# Nanobody substitutions against a phosphotyrosine protein phosphatase I domain-containing protein from Armatimonadota bacterium

Target: MTLPMHVLFVCHANMCRSALAEGLAKKLAEERSLPEKILFRSSGLAAEPGRGAMPQAIKVAAQYGVDLTTHQTTPLTFGVADWADYMVAATRNQKRELIARLPVLRPRIYTFAEFVGEMTGRRPRWRDILDPVGGSEHDYQRCARLIYESLVSVFDALSGVQPRERSFLERLFRSRQPTRGFPF

Starting nanobody, numbered sequentially along the chain: QVQLVESGGGLVQAGGSLRLSCAASGNLSRLYIMGWYRQTPGSQRELVATIRLFLGLGAGNTNYVDSVKGRFTISGDNAKNTVYLQMSSLKPEDTAVYYCNLKAHYPRRGEEYNYWGQGTQVTVSS

Predicted structure:
């Protein structure tokens, strides 16, 4: 029996970006019948133990049917990191900080964009998930959408869903909306 | 290690079809890419098609070189650890030795291994 794949999302405080990523990823795994094949956790480079997610992150997660009210922040330690096959940092700066703190684990450390590229074979053009803290509700919504759409592409690749050209009807109905949310 | 056994090559008339098989055995990673490359004498091996495979799931993301799109299909059978290349509408320029390839990725150690089969001849007569 093959052991499950372990993915650890990492951001600064573990109160927004990595908490959203963990919650959205767990929901997608359940929806795709993969919850025992790929496991998700999250952590923060400067997290205090046992705090909650930001209220704005809880609110935007709820719009995706994800309940973050029980989220507890986890400080990054060697043991937390060593559990992971992939450590997925929100930004290039956070990836560099992870490498500096945990150089022996360097081969497991990715940015979120690099992780998407590794899983799908198609790296996105964006590089960082910007911190929405201190921003508007729209900034949190944009952050969650980027994470969600990226994770959808990862789960599509893992479940064998083939990319296909959009149908004529899909193109017709989308003529009044942006046809691209993300570069890939 | 990993061993690859190809089969299914041969001689076929232009417009015909062949199905290549590649069976993988040994210690497979949870993340790997299998594919087919082809080579004519005096040239470098060129990519034909790849399939990305995760956790023993079949039919991951595929990729094709432009010259074979719509004519060739790569697929996997995870129960047999086998990848197939269905080749249709064959042309004389498809004549080559076809090699199965497996790239195994081991993220915990940051290691990639590249395994090759011995090749199978495909000859398309005009």
């Amino acid at each position: 029996m093959t052991l499950p794949m372990h993915v650890l999302f990492v951001c600064h405080a573990n109160m927004c970006r990595s908490a959203l990523a963990e919650g959205l990823a767990k929901k997608l795994a359940e929806e795709r019948s993969l919850p025992e094949k790929i496991l998700f956790r999250s952590s923060g480079l400067a997290a205090e133990p046992g705090r909650g997610a930001m209220p704005q992150a809880i609110k935007v997660a709820a719009q995706y049917g994800v309940d973050l009210t029980t989220h507890q922040t986890t400080p990054l330690t060697f043991g937390v990191a060593d559990w992971a096959d992939y450590m997925v940092a929100a930004t290039r700066n956070q990836k560099r900080e992870l490498i500096a703190r945990l150089p022996v684990l360097r081969p497991r450390i990715y940015t979120f964009a690099e992780f998407v590229g590794e899983m799908t074979g198609r790296r996105p053009r964006w590089r960082d998930i910007l911190d929405p803290v201190g921003g508007s509700e729209h900034d949190y919504q944009r952050c969650a959408r980027l994470i969600y759409e990226s994770l959808v592409s990862v789960f599509d690749a893992l479940s064998g869903v083939q990319p296909r050209e959009r149908s004529f009807l899909e193109r017709l109905f989308r003529s009044r909306q942006p046809t691209r949310g993300f570069p890939f | 290690q990993v061993q690859l056994v190809e089969s299914g090559g041969g001689l076929v008339q232009a417009g015909g079809s062949l199905r290549l098989s590649c069976a993988a055995s040994g210690n497979l990673s949870r993340l790997y890419i299998m594919g087919w490359y082809r080579q004519t004498p005096g040239s470098q091996r060129e990519l034909v098609a790849t399939i990305r495979l995760f956790l023993g799931l079949g039919a991951g993301n595929t990729n094709y070189v432009d010259s074979v799109k719509g004519r060739f299909t790569i697929s996997g059978d995870n129960a047999k650890n086998t990848v197939y290349l269905q080749m249709s509408s064959l042309k004389p320029e498809d004549t080559a030795v076809y090699y199965c390839n497996l790239k195994a990725h081991y993220p915990r150690r940051g290691e990639e291994y590249n395994y090759w089969g011995q090749g199978t001849q495909v000859t398309v007569s005009s």

All structures and outcomes here are computed predictions, untested by experiment.

## 1. L31F

Q: The binder's L31, in CDR1, rests against target M119. Does L31F hold the target more tightly?

A: Seemingly not; its predicted grip loosens greatly. No reliable pose emerges, perhaps because the rigid aromatic ring needs more room than leucine.

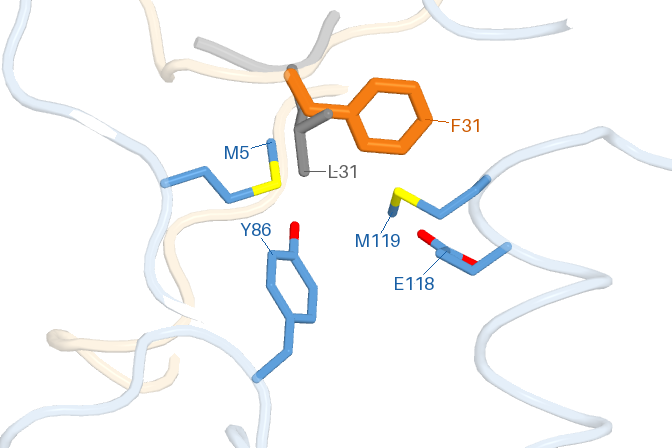
L31F near target M5, Y86, E118 and M119, with the old side chain gray, the new one orange and target residues blue. Only one of the repeated predictions is pictured each time, with dashes for its possible hydrogen bonds; the text follows the consensus of the predictions, so the two can differ.

## 2. F54I/G110M

Q: In the binder, F54 of CDR2 contacts target L158, and G110 of CDR3 grazes target P107. Which way would F54I/G110M move binding?

A: Sharply downward, by prediction. The binder's placement becomes uncertain. Losing the ring or crowding a flexible glycine position could each be responsible.

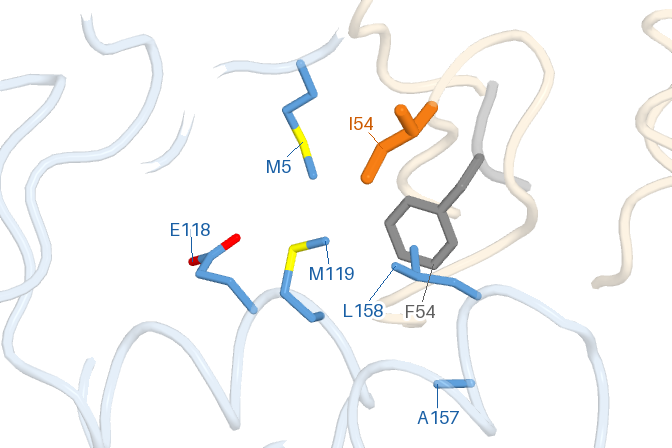
F54I near target M119, A157 and L158.

## 3. L31I/A59P

Q: Binder L31 touches target M119, while A59 in CDR2 brushes target G160 and V161. Is L31I/A59P better or worse than the working design?

A: Worse; predicted binding drops. I31 reaches target M5 and Y86 as well as M119, and P59 forms a backbone hydrogen bond with target G160. These added contacts do not explain the decline.

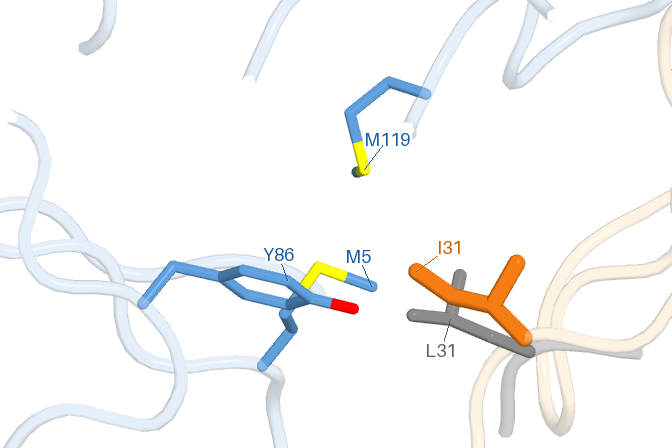
L31I with target M5, Y86 and M119.

## 4. G56A

Q: Binder G56, in CDR2, has no lasting contact with the target. What does G56A do to affinity?

A: It reduces predicted affinity and leaves the pose in doubt. A methyl group may restrict the loop in this design, but the contacts offer no explanation.

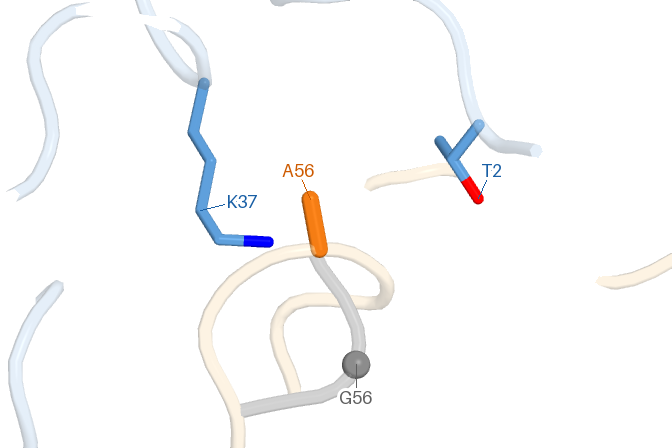
G56A, laid onto the earlier design's pose, near target T2 and K37.

## 5. R30K/H105R

Q: Binder R30, in CDR1, lies along target T2 to M5, hydrogen-bonds to the P4 backbone and forms a salt bridge with D85. Binder H105, in CDR3, hydrogen-bonds to target Y110 and E118. What would you anticipate from R30K/H105R?

A: A predicted improvement, and this mutant becomes the working design. K30 keeps only target L3 and M5, while R105 retains the Y110 bond and forms a salt bridge with E118. Binder L31 shifts from target M119 to E118, and binder R52 gains target G121. Arginine's dependable positive charge plausibly suits E118 better than histidine, although neither substitution is tested alone.

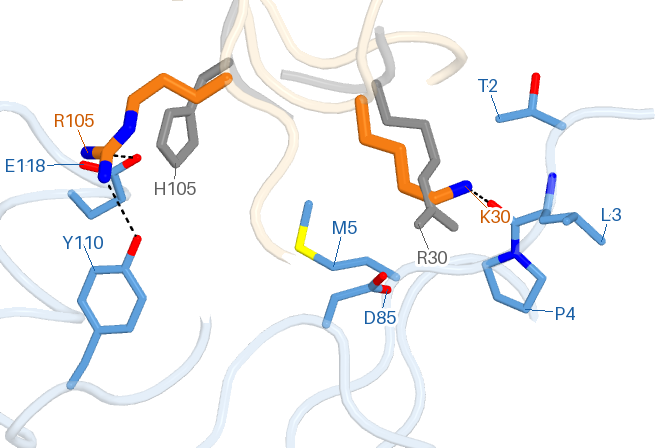
R30K/H105R with target L3, P4, M5, D85, Y110 and E118.

## 6. L31F/G58S

Q: Binder L31 now leans on target E118, and G58 in CDR2 skims target L158. Does L31F/G58S tighten the hold?

A: Apparently not; modelled binding is far weaker, with no trustworthy pose. L31F does similar damage alone in mutant 1, so the ring may be sufficient cause.

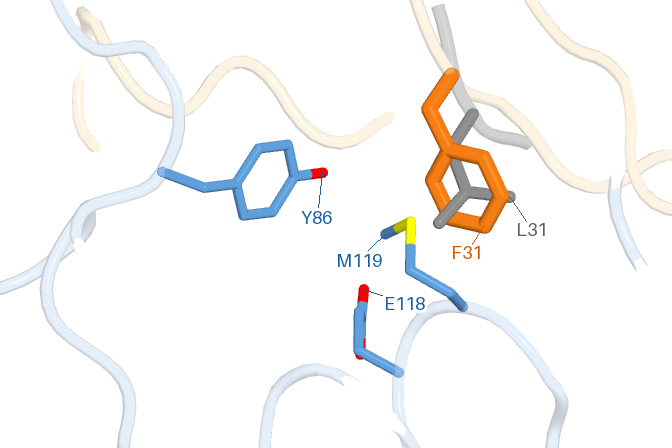
L31F near target Y86, E118 and M119.

## 7. R52K/P107I

Q: Binder R52, in CDR2, hydrogen-bonds to the backbone of target E118 and contacts T120 and G121. Binder P107, in CDR3, sits against target Y86. In what direction does R52K/P107I move binding?

A: Downward, in the prediction. K52 keeps the hydrogen bond and I107 keeps Y86, but the T120 and G121 contacts disappear, as do those of binder K30 with target L3 and M5. Lysine may cover less surface than arginine, or replacing proline may loosen CDR3.

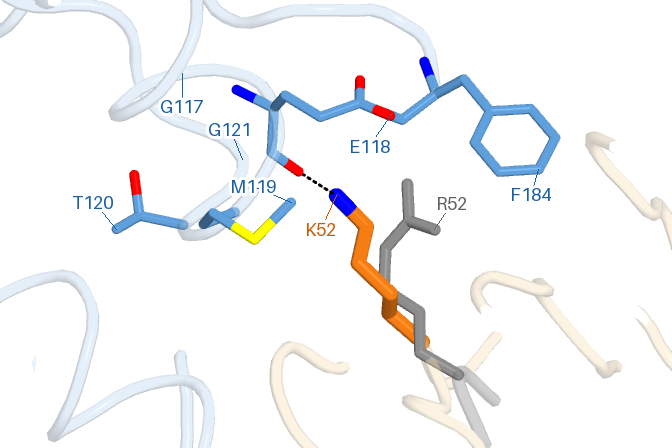
R52K with target E118, T120 and G121.

## 8. R52N/F54I

Q: Binder R52 engages target E118, T120 and G121, and binder F54 now touches target M119 and L158. Would R52N/F54I bind better or worse than the working design?

A: Much worse, as computed, and no settled pose appears. Asparagine may be too short to reach the E118 backbone, and isoleucine may not span the two hydrophobic residues.

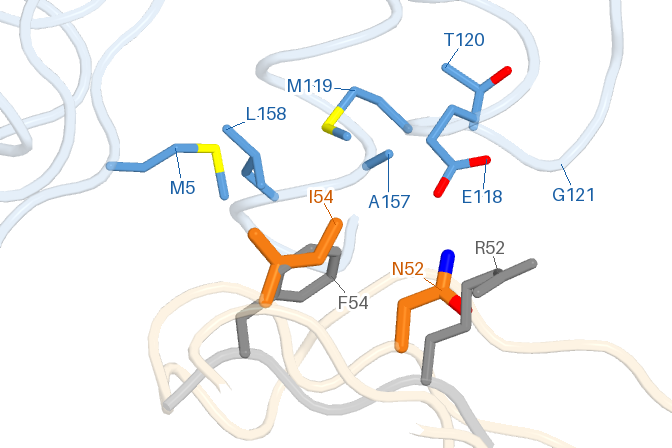
R52N/F54I near target E118, M119, T120, G121 and L158.

## 9. L31F/R52N

Q: Binder L31 and R52 both meet target E118, at a helix that continues through T120. What does L31F/R52N do to affinity?

A: It greatly reduces predicted affinity, and the binding arrangement is unresolved. Both substitutions could disturb this helix contact, but L31F is costly alone, so R52N's share is unknown.

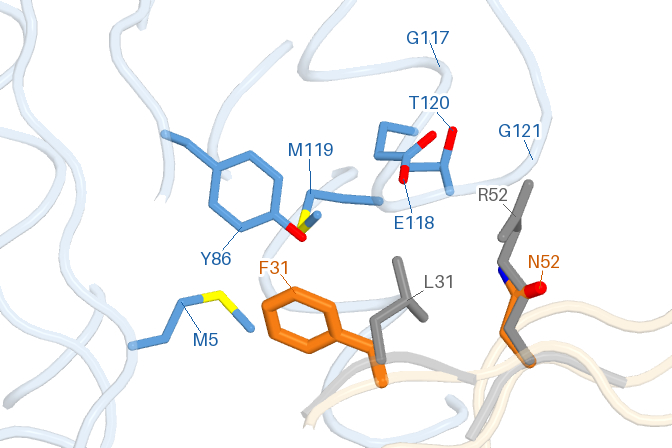
L31F/R52N, laid onto the earlier design's pose, near target E118, M119, T120 and G121.

## 10. R108L

Q: Binder R108, in CDR3, hydrogen-bonds to the backbones of target D82 and W83 and forms a salt bridge with D85. It also lies against the target's own, like-charged R108. What should we expect from R108L?

A: A decline in predicted binding. L108 touches only target R108, and binder K30 loses target L3. Leucine has neither charge nor side-chain hydrogen-bond donors, and losing that polar network probably outweighs any relief from repulsion.

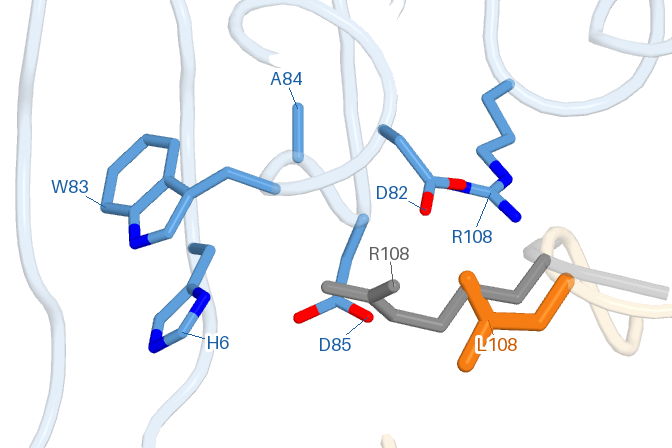
R108L near target D82, W83, D85 and R108.

## 11. F54R/R108P

Q: Binder F54 contacts target M119 and L158, while binder R108 bonds to target D82, W83 and D85. Does F54R/R108P grip more tightly?

A: Seemingly not; the computed grip is far looser and the pose unreliable. R54 would bring charge to a hydrophobic patch, and proline cannot supply arginine's hydrogen bonds. Either could explain the loss.

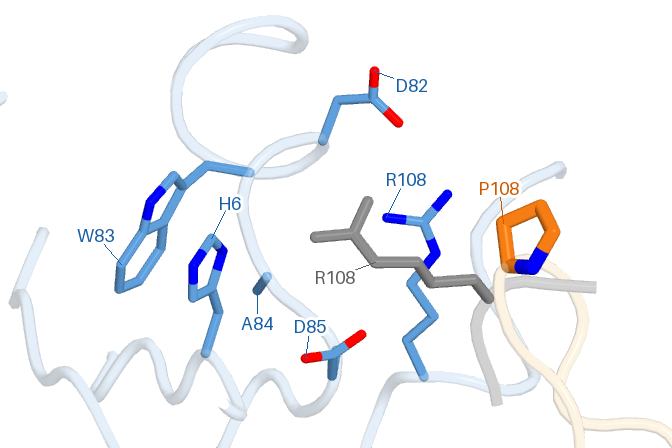
R108P, laid onto the earlier design's pose, near target D82, W83, D85 and R108.

## 12. G58D/R108N

Q: Binder G58 lightly touches target L158, and binder R108 pairs with target D85 and the nearby backbone. Where does G58D/R108N take binding?

A: Far downward, by prediction, with no dependable placement. Asparagine is polar but probably lacks the reach and charge needed here. Aspartate beside a target leucine may add to the cost.

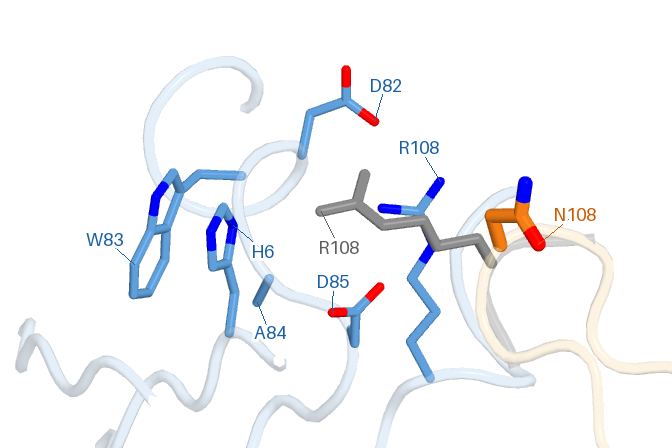
R108N near target D82, W83, D85 and R108.

## 13. R108Q/G110M

Q: Binder R108 bonds to target D82, W83 and D85, and binder G110 just reaches target P107. How does R108Q/G110M compare with the working design?

A: Predicted binding is much worse, and the complex is poorly defined. Glutamine is longer than asparagine but still cannot form the salt bridge. G110M, also present in mutant 2, may contribute.

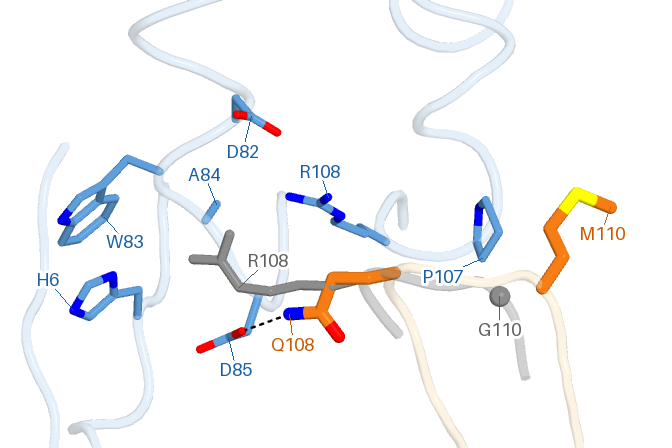
R108Q/G110M near target D82, W83, D85, P107 and R108.

## 14. F54L/A59L

Q: Binder F54 lies on target M119 and L158, and binder A59 now shares a backbone hydrogen bond with target G160. What does F54L/A59L do to affinity?

A: It lowers predicted affinity steeply. L54 keeps L158 but trades M119 for target M5, L59 retains the backbone bond, and binder R52 loses target T120. Leucine may fill the patch less well than a flat ring, though A59L could also be at fault.

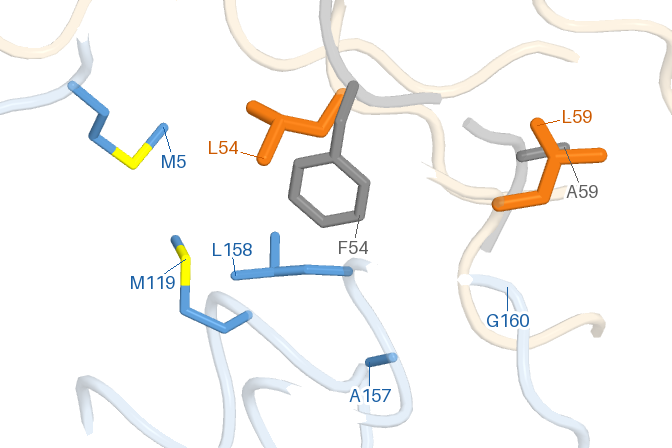
F54L/A59L with target M5, M119, L158 and G160.

## 15. L57I

Q: Binder L57, in CDR2, rests on target K37. What would you anticipate from L57I?

A: An improvement in predicted binding, so this mutant becomes the working design. I57 keeps K37 and adds target L34 and L158. The two side chains are the same size, so isoleucine's branching probably fits this hydrophobic surface better.

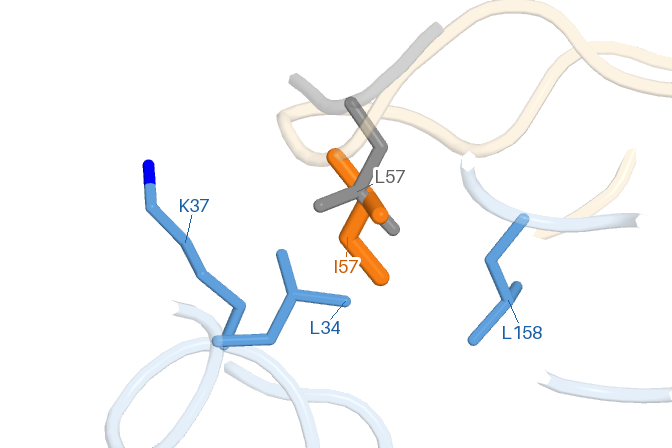
L57I with target L34, K37 and L158.

## 16. G56A/P107N

Q: The backbone of binder G56 now hydrogen-bonds to target K37, and binder P107 contacts target Y86. Does G56A/P107N hold on more tightly?

A: Seemingly yes; predicted binding improves, and both substitutions join the working design. N107 keeps Y86 and hydrogen-bonds to target Y110 and the D85 backbone, while A56 only brushes target T2 to P4 and K37.

Binder N61, in the framework, gains a backbone bond with target A157. The binder's R52 loses target G121, its A59 loses the G160 bond, and its R105 packs less against E118. Since G56A alone hurts in mutant 4, asparagine's new bonds are the likelier benefit, but the background has changed and P107N is never isolated.

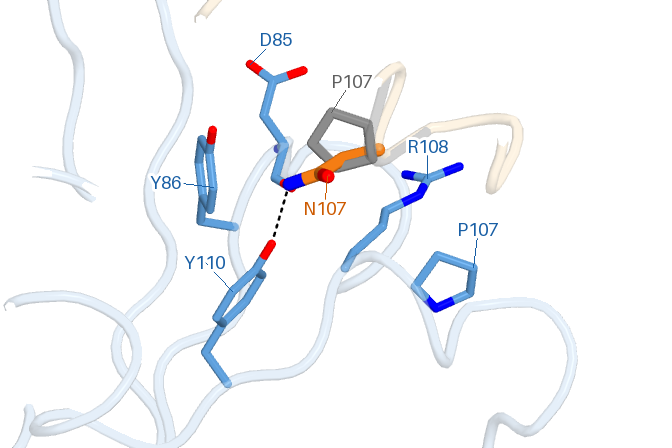
P107N with target D85, Y86 and Y110.

## 17. L31P/G110Q

Q: Binder L31 contacts target E118, and binder G110 grazes target P107. Which way does L31P/G110Q move binding?

A: Steeply downward, as modelled, with no credible pose. Proline may distort CDR1, or glutamine may crowd CDR3; their effects cannot be separated.

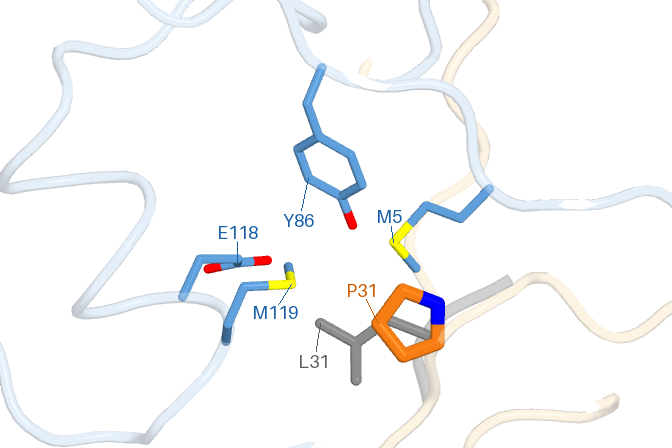
L31P, laid onto the earlier design's pose, near target Y86, E118 and M119.

## What this target wants from a binder

The best design is mutant 16, carrying R30K/G56A/L57I/H105R/P107N. It has a confidently modelled interface and is predicted to bind far better than the start.

Its sequence: QVQLVESGGGLVQAGGSLRLSCAASGNLSKLYIMGWYRQTPGSQRELVATIRLFLAIGAGNTNYVDSVKGRFTISGDNAKNTVYLQMSSLKPEDTAVYYCNLKARYNRRGEEYNYWGQGTQVTVSS

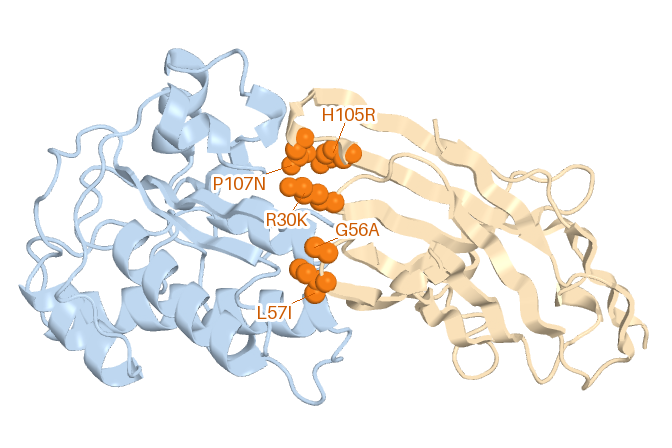
The whole final complex, with the target pale blue, the binder pale orange and side chains that differ from the start as orange spheres.

In CDR3, the predictions favor polar side chains. Binder R108 reaches target D85 and the D82 and W83 backbones, R105 pairs with target E118, and N107 bonds to target Y110 and the D85 backbone. In CDR1, a positive residue fits position 30: in this complex, K30 forms a salt bridge with target D85 and bonds to the P4 backbone. Leucine remains preferred at binder position 31, beside target E118.

In CDR2, they favor hydrophobic shape, with F54 on target M119 and L158, and I57 on target L34, K37 and L158. Binder R52 and framework N61 add hydrogen bonds to the target backbone at E118, T120 and A157.

The predictions argue against phenylalanine at binder position 31 and against removing the charge at 108. Every mutant replacing binder R52, F54, G58 or G110 also fares worse, though always alongside another substitution. Extra contacts alone do not ensure better predicted binding, and G56A appears acceptable only in a suitable background.